The target is an NAD(FAD)-dependent dehydrogenase from Eubacteriales. The site is a stretch of β-strand surface, bordered by loops and helices, against which a 90-residue minibinder is modelled.

Target sequence: MMQREITCIGCPMGCNLIVQIENGEVVNVSGNSCKIGIDHAKKECTNPTRIVTTTFPVLNGIYPRVAVKTAEAIPKYKIEECMKALKDVAVTAPISRGDILFRNIVQTGINIVATQSVAKK

Starting binder: DKKEKFIKAIKKFFKKSGGSASVLLISGIYDFLENGKPITKKDTKGFKNYEELDDFLEDLATAIAQDVRDNDKEIAKLNDKILLELNKVD

Computed backbone of the complex, before any changes:
Amino acid sequence: MMQREITCIGCPMGCNLIVQIENGEVVNVSGNSCKIGIDHAKKECTNPTRIVTTTFPVLNGIYPRVAVKTAEAIPKYKIEECMKALKDVAVTAPISRGDILFRNIVQTGINIVATQSVAKK
Amino acid sequence: DKKEKFIKAIKKFFKKSGGSASVLLISGIYDFLENGKPITKKDTKGFKNYEELDDFLEDLATAIAQDVRDNDKEIAKLNDKILLELNKVD
Repeated sequence: MMQREITCIGCPMGCNLIVQIENGEVVNVSGNSCKIGIDHAKKECTNPTRIVTTTFPVLNGIYPRVAVKTAEAIPKYKIEECMKALKDVAVTAPISRGDILFRNIVQTGINIVATQSVAKK
Repeated sequence: DKKEKFIKAIKKFFKKSGGSASVLLISGIYDFLENGKPITKKDTKGFKNYEELDDFLEDLATAIAQDVRDNDKEIAKLNDKILLELNKVD
């Protein structure tokens, strides 16, 4: 049986949660004040995910870079690999907000999308 | 002082973009970059949830992308470093 202590960021209470894990599954959560803390603990301890946000260099654009993000949250353990895979990516203007700029990041099935538009010079 | 100048610059871009700024997190970013102090849960206390933090990161990335256009290359060089550290915060 493995035990982890995490802080719930899902509500203003900020409860410290004690999570008991057996065979890769959450079997008990304590210290929570509400259902949100239980759901947060299960996600964080079994399959924690986050949106990854970064920028890409832009060729021939009015800005030298464009802000991008993963279209959906990806597993946290893949974040460093994701950033490495995107390190050398460059894109060419024009770029429209929502454009897919990189597909299937780190074999997640999730695309990288522009969060801003960059017009051509 | 350098820290105040950094905070002002980032807040200026947030105003132009219509986003909101977290002075606490911006200050934590500066301390991470200048002094190697890790970004922690204390620095994210002002956020209600991960969605609000993700919205802030999206606005910060936009500010960084546009700031490099204005020849502030030092902020651009630190872009990936800042975002990687922030993406790791619980």

All structures and outcomes here are computed predictions of the interface, not measurements.

The starting binder lays helices 3 and 4 over the target's Thr53, Thr54 and Thr55. Around these threonines are the target's basic Arg50, Arg65 and Lys69 and its more hydrophobic Tyr63 and Met83. Each variant mutates the working design, meaning the best binder so far.

## Variant 1

L57I+K88N greatly improves predicted binding and becomes the working design. On helix 3, Ile57 rests against target Thr53 as the leucine did. On helix 4, Asn88 grazes target Ile79, whereas the lysine grazed target Lys76 and Glu80. Binder Asp80 also gains a hydrogen bond to target Thr55 and a salt bridge to target Arg65. The helices may seat better, but neither mutation can be credited alone.

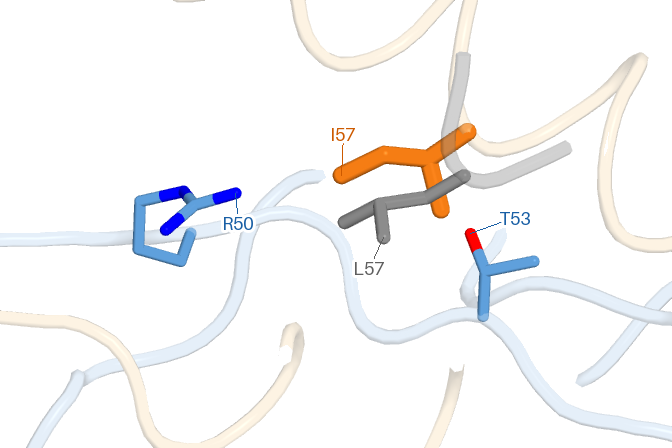
L57I beside target Arg50 and Thr53, with the old side chain gray, the new one orange and target residues blue. Here and below, any dashes link polar atoms that lie close in one sampled model; the text counts only contacts that most of the models share.

## Variant 2

With A61M+V68R, predicted binding is sharply reduced. Ala61, on helix 3, only skims the target's threonines, while methionine presses against all three. In the following loop, Arg68 makes a new contact with target Tyr63. Binder Asp80 loses both polar links, so the added bulk may disturb the fit.

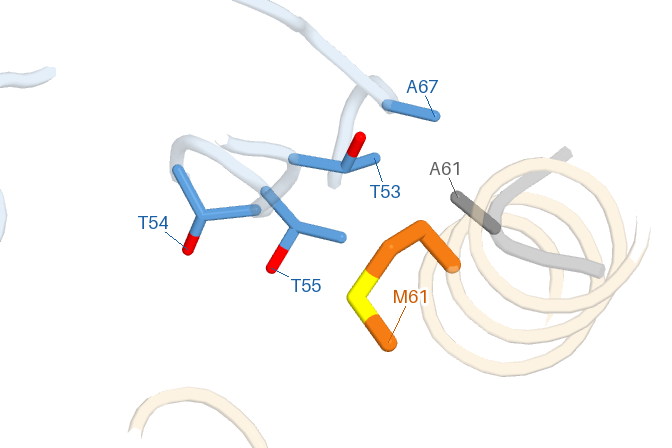
A61M against target Thr53, Thr54, Thr55 and Ala67.

## Variant 3

E58S+N87K greatly reduces predicted binding, and the binder cannot be placed reliably. In the working design, Glu58 forms salt bridges with target Lys69 and Arg97, while Asn87 touches target Val52 and hydrogen-bonds to the backbone of target Thr53. Trading an acid for serine and adding a lysine plausibly suits this basic site poorly.

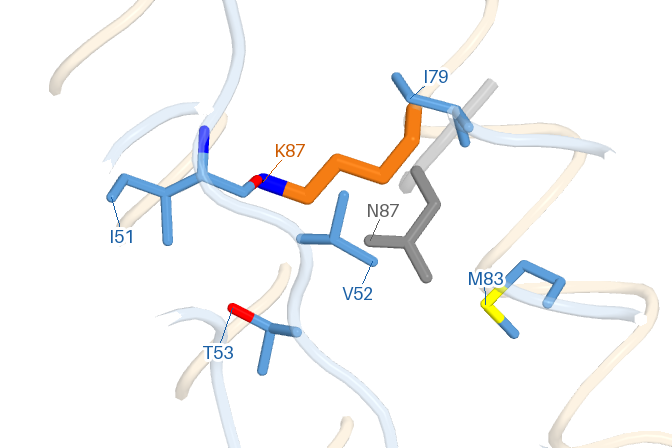
N87K near target Val52, Thr53 and Ile79.

## Variant 4

Predicted binding is much reduced by K45D+E58H+V89E, with no dependable model of the complex. The binder's loop residues Lys45 and Val89 had little or no target contact, so suspicion falls on losing the Glu58 salt bridges. Acids added elsewhere do not make up for it.

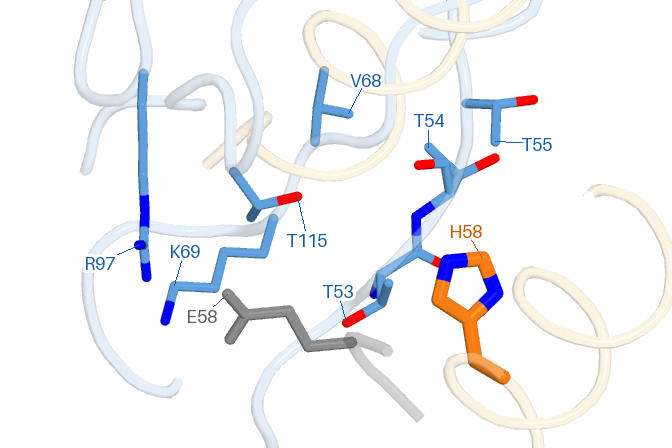
E58H, with the variant overlaid on the earlier pose, near target Lys69, Arg97 and Thr115.

## Variant 5

E58D+R69F reduces predicted binding. Asp58 keeps the charge and hydrogen-bonds to target Thr115, but both salt bridges disappear, probably because aspartate is one methylene shorter. Binder Tyr50 also leaves target Ile9. Loop position 69 has no stable contact before or after, though it could contribute indirectly.

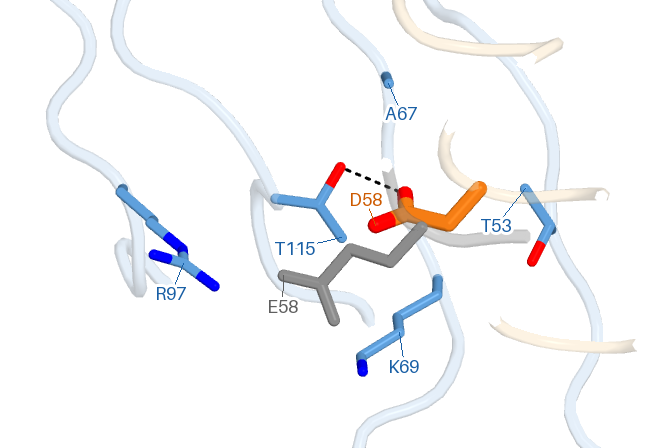
E58D beside target Lys69, Arg97 and Thr115.

## Variant 6

F47V+R69I leaves predicted binding greatly reduced. Neither loop position engages the target consistently in either form, yet binder Asp80 loses its links to target Thr55 and Arg65. Contacts at the mutated positions do not explain this result.

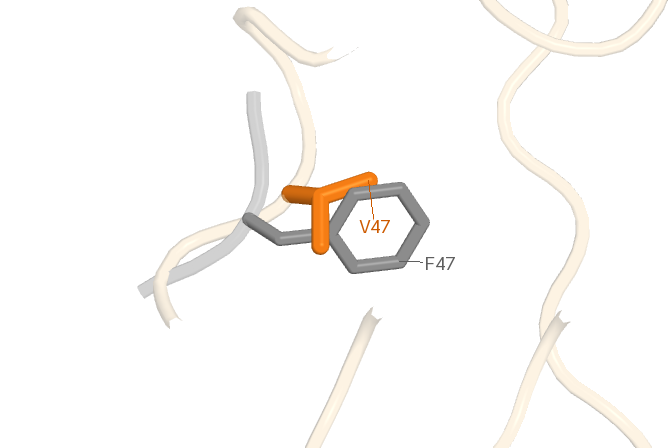
F47V, with no target residue close enough to draw.

## Variant 7

For K41N+E58I+D80T, predicted binding is strongly reduced and the binder's placement is uncertain. Loop residue Lys41 had no stable partner, but Glu58 and Asp80 both paired with basic target residues. Removing these two acids together is the likeliest cause.

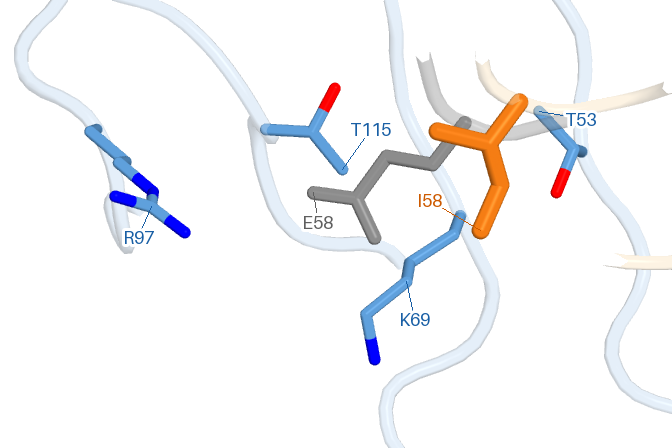
E58I near target Lys69, Arg97 and Thr115.

## Variant 8

T44V+A61M+T62R greatly reduces predicted binding. Loop position 44 stays off the target, and Met61 again presses on the threonines. Where Thr62 made only glancing contact, Arg62 lies against target Ala67 and Gln116 and bonds to the backbone of target Thr115, but it brings positive charge near target Arg97. The binder shifts, losing the polar links of its Asp80 and Asn87. Crowding and repulsion may both contribute.

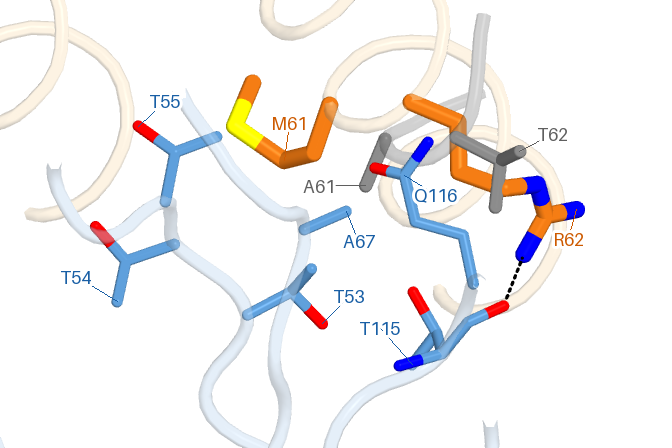
A61M+T62R by the target's threonine strand, Ala67, Thr115 and Gln116.

## Variant 9

Predicted binding is sharply reduced with L53F+L86F. These leucines, on helices 3 and 4, each brush target Arg50, and neither phenylalanine keeps that contact. Binder Tyr50 also comes off that arginine, and binder Asp80 loses its hydrogen bond. The larger rings may upset the binder's own packing.

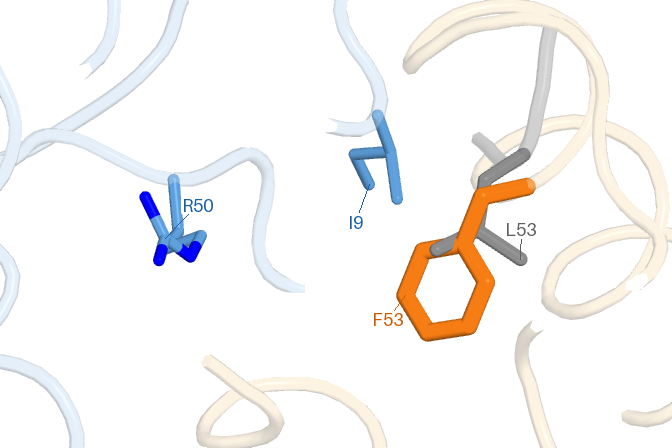
L53F near target Ile9 and Arg50.

## Variant 10

Q66L+E85Q improves predicted binding and is carried forward. Leu66, on helix 3, meets target Tyr63 as glutamine did, offering the ring a more hydrophobic partner. Position 85 on helix 4 makes no lasting contact, though its share cannot be separated. Binder Ile64 now reaches target Thr55, and binder Asn71 engages the target's Pro57 and Pro64 backbone. Binder Asp80 loses its polar links here too, so they appear dispensable and are an incomplete explanation for earlier losses.

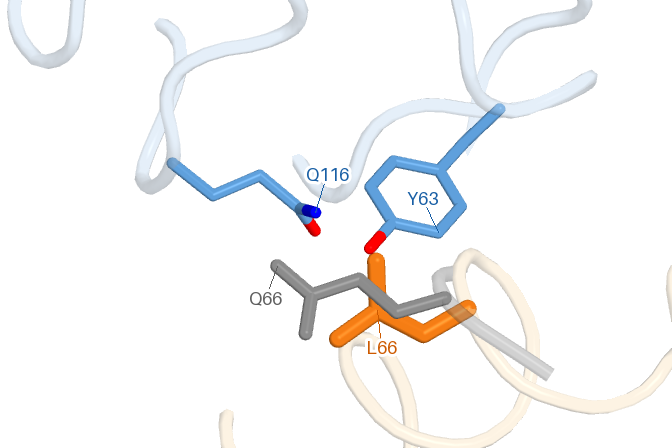
Q66L beside target Tyr63 and Gln116.

## Variant 11

With T62E+A76D+L83F, predicted binding is improved, giving a new working design. Glu62 turns a glancing contact into a close fit against target Ala67, Thr115 and Gln116, hydrogen-bonding to the threonine. On helix 4, Asp76 forms a salt bridge with target Arg65, which alanine scarcely reached. Phe83 spans all three strand threonines, where leucine met only target Thr54; their methyl groups can offer a ring a good nonpolar surface. Any of these mutations could contribute. Binder Arg69 also gains a hydrogen bond to the backbone of target Ile62.

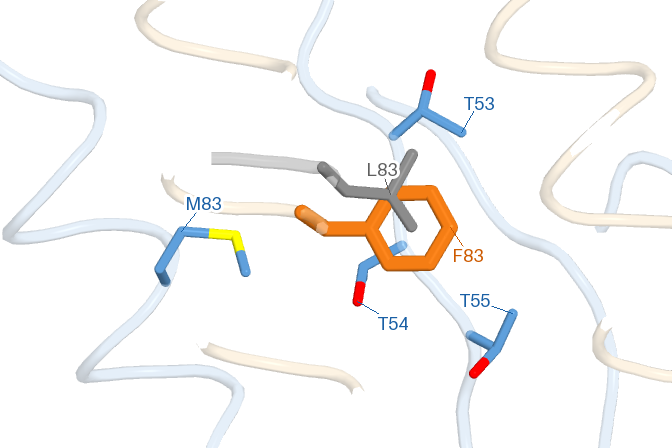
L83F against target Thr53, Thr54, Thr55 and Met83.

## Variant 12

A61M+D76W reduces predicted binding. Met61 contacts the target's threonines and Ala67, while Trp76 lies on target Thr55 and Arg65 at the cost of the salt bridge. Binder Arg69 and Asn71 lose their hydrogen bonds to the target backbone. The extra packing apparently does not repay the lost polar contacts.

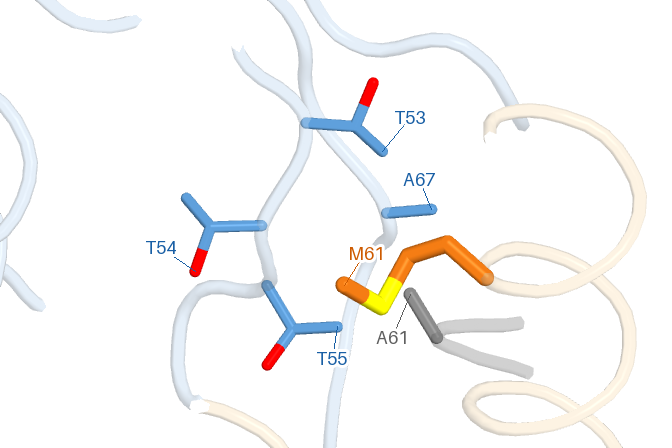
A61M near target Thr53, Thr54, Thr55 and Ala67.

## Variant 13

Predicted binding is greatly reduced by K48R+D76F. Loop residue Lys48 brushed target Ile9 and Cys11, and arginine finds no stable partner. Phe76 touches target Arg65 but cannot form a salt bridge, and the binder's Arg69 and Asn71 again let go of the target backbone. This supports a role for the acid at binder position 76.

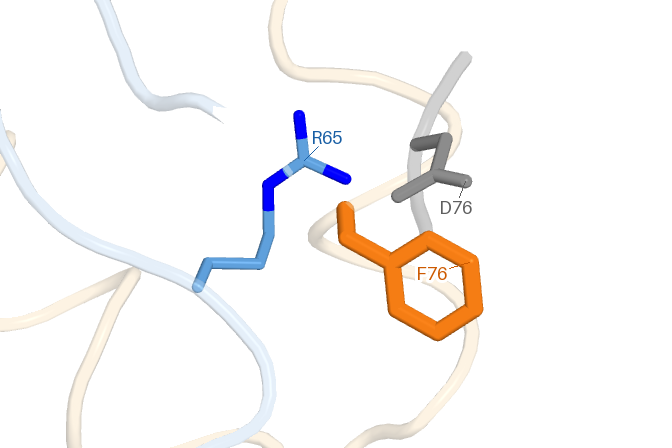
D76F beside target Arg65, with the old binder overlaid on the new pose.

## Variant 14

D54W+L86Y strongly reduces predicted binding, and no trustworthy arrangement emerges. Asp54, on helix 3, paired with target Arg50 and touched target Ile51, while Leu86 only grazed that arginine. Replacing a small, paired acid with a bulky indole is the more obvious suspect.

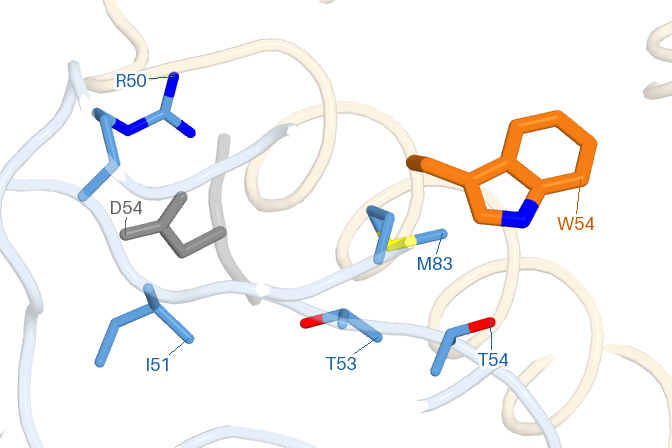
D54W, with the variant overlaid on the earlier pose, near target Arg50 and Ile51.

## Variant 15

With A61V+D76E, predicted binding is much reduced. Val61 bears on target Thr54 and Ala67, while binder Ile57 comes off target Thr53, as though the branched side chain props the helix away. Glu76 keeps its charge but only skims target Arg65, suggesting that this salt bridge depends on side-chain length too.

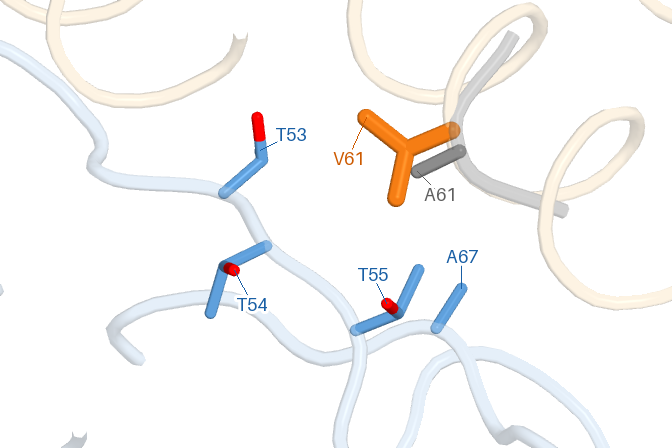
A61V by target Thr53, Thr54, Thr55 and Ala67.

## Variant 16

N49I+L84Y sharply reduces predicted binding. Loop position 49 loses a faint contact with target Ile9. On helix 4, Leu84 sat against target Glu80 and Met83, and tyrosine retains only the methionine. The ring may fit poorly there, and the distant bonds from binder Arg69 and Asn71 to the target backbone also go.

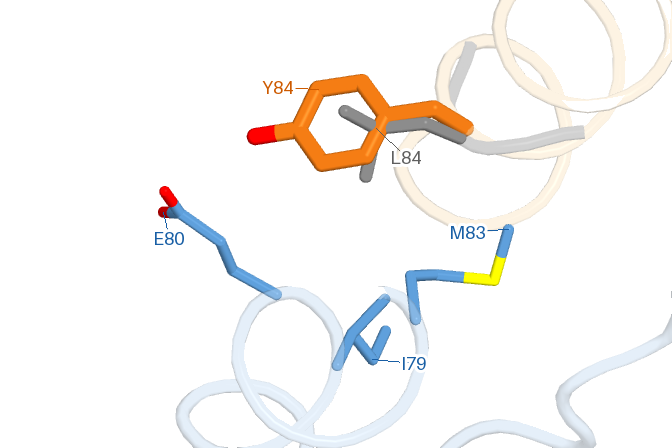
L84Y near target Ile79, Glu80 and Met83.

## Variant 17

Predicted binding is greatly reduced for N71W+L84R. Loop residue Asn71 nestled against target Pro57 and Pro64, hydrogen-bonding to the latter's backbone and to target Arg65. Tryptophan keeps none of this, and Arg84 gives up the leucine's contacts with the target helix. The binder shifts, probably because two separate anchors are gone.

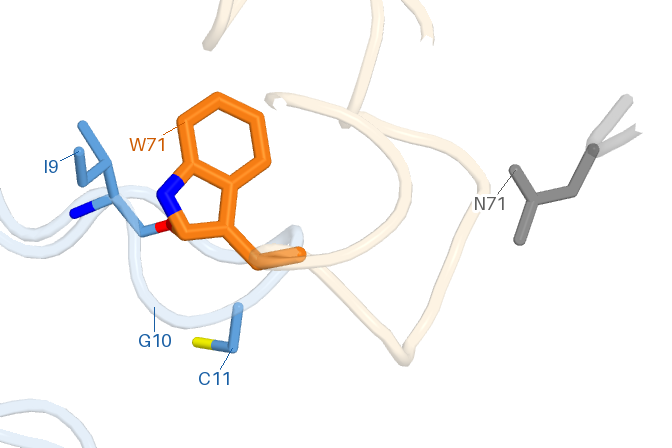
N71W with target Ile9, Gly10 and Cys11, the old binder overlaid on the new pose.

## Variant 18

K48W+N87I leaves predicted binding strongly reduced. Trp48 reaches target Pro12, and Ile87 meets target Arg50, Val52 and Ile79. However, isoleucine's side chain cannot replace asparagine's hydrogen bond to the target Thr53 backbone, and binder Asp54 loses its salt bridge. Hydrophobic contact again seems a poor trade for specific polar pairing.

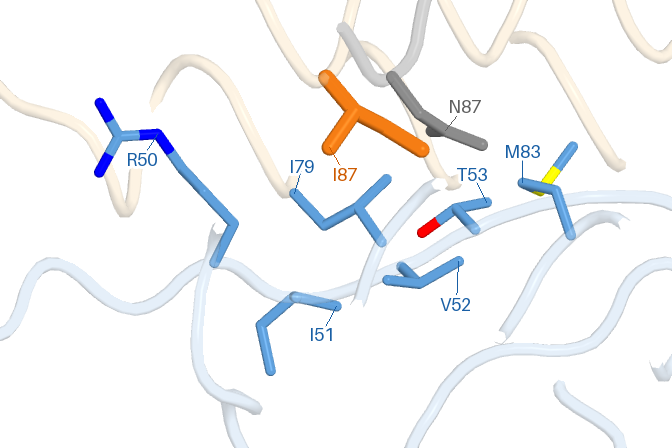
N87I among target Arg50, Val52, Thr53 and Ile79.

## What the target wants

The best design overall is variant 11, carrying L57I+T62E+Q66L+A76D+L83F+E85Q+K88N, with predicted binding greatly improved over the start.

Final binder: DKKEKFIKAIKKFFKKSGGSASVLLISGIYDFLENGKPITKKDTKGFKNYEELDDFIEDLAEAIALDVRDNDKEIDKLNDKIFLQLNNVD

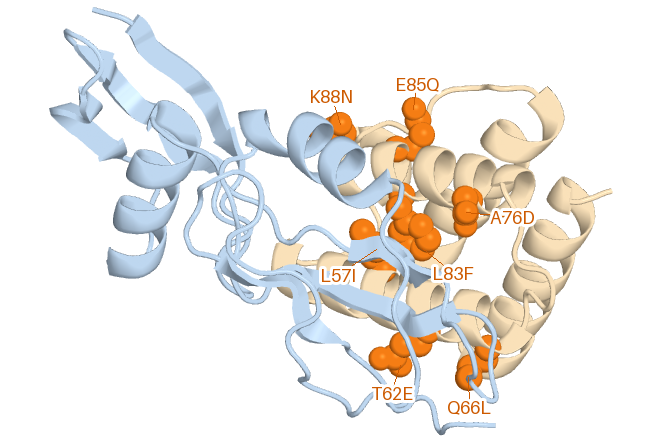
The final complex, with the target pale blue, the binder pale orange and side chains that differ from the start as orange spheres.

Because the mutations always come in groups, preferences at single positions are inferences. The predictions favor binder acids of suitable length opposite the target's bases: Asp54 for target Arg50, Glu58 for target Lys69 and Asp76 for target Arg65, along with Glu62 by target Thr115. They favor hydrophobic binder residues in specific places: Ile57 and Phe83 on the threonine strand, Leu66 on target Tyr63 and Leu84 on target Met83. They also favor keeping the binder's Arg69, Asn71, Asn79 and Asn87, which hydrogen-bond to the target backbone.

The predictions disfavor enlarging binder Ala61, placing positive charge at binder positions 62, 84 or 87, and swapping binder Leu53 and Leu86 for aromatics. Above all, they disfavor giving up a well-placed acid or asparagine for bulk, even when the larger side chain touches more of the target.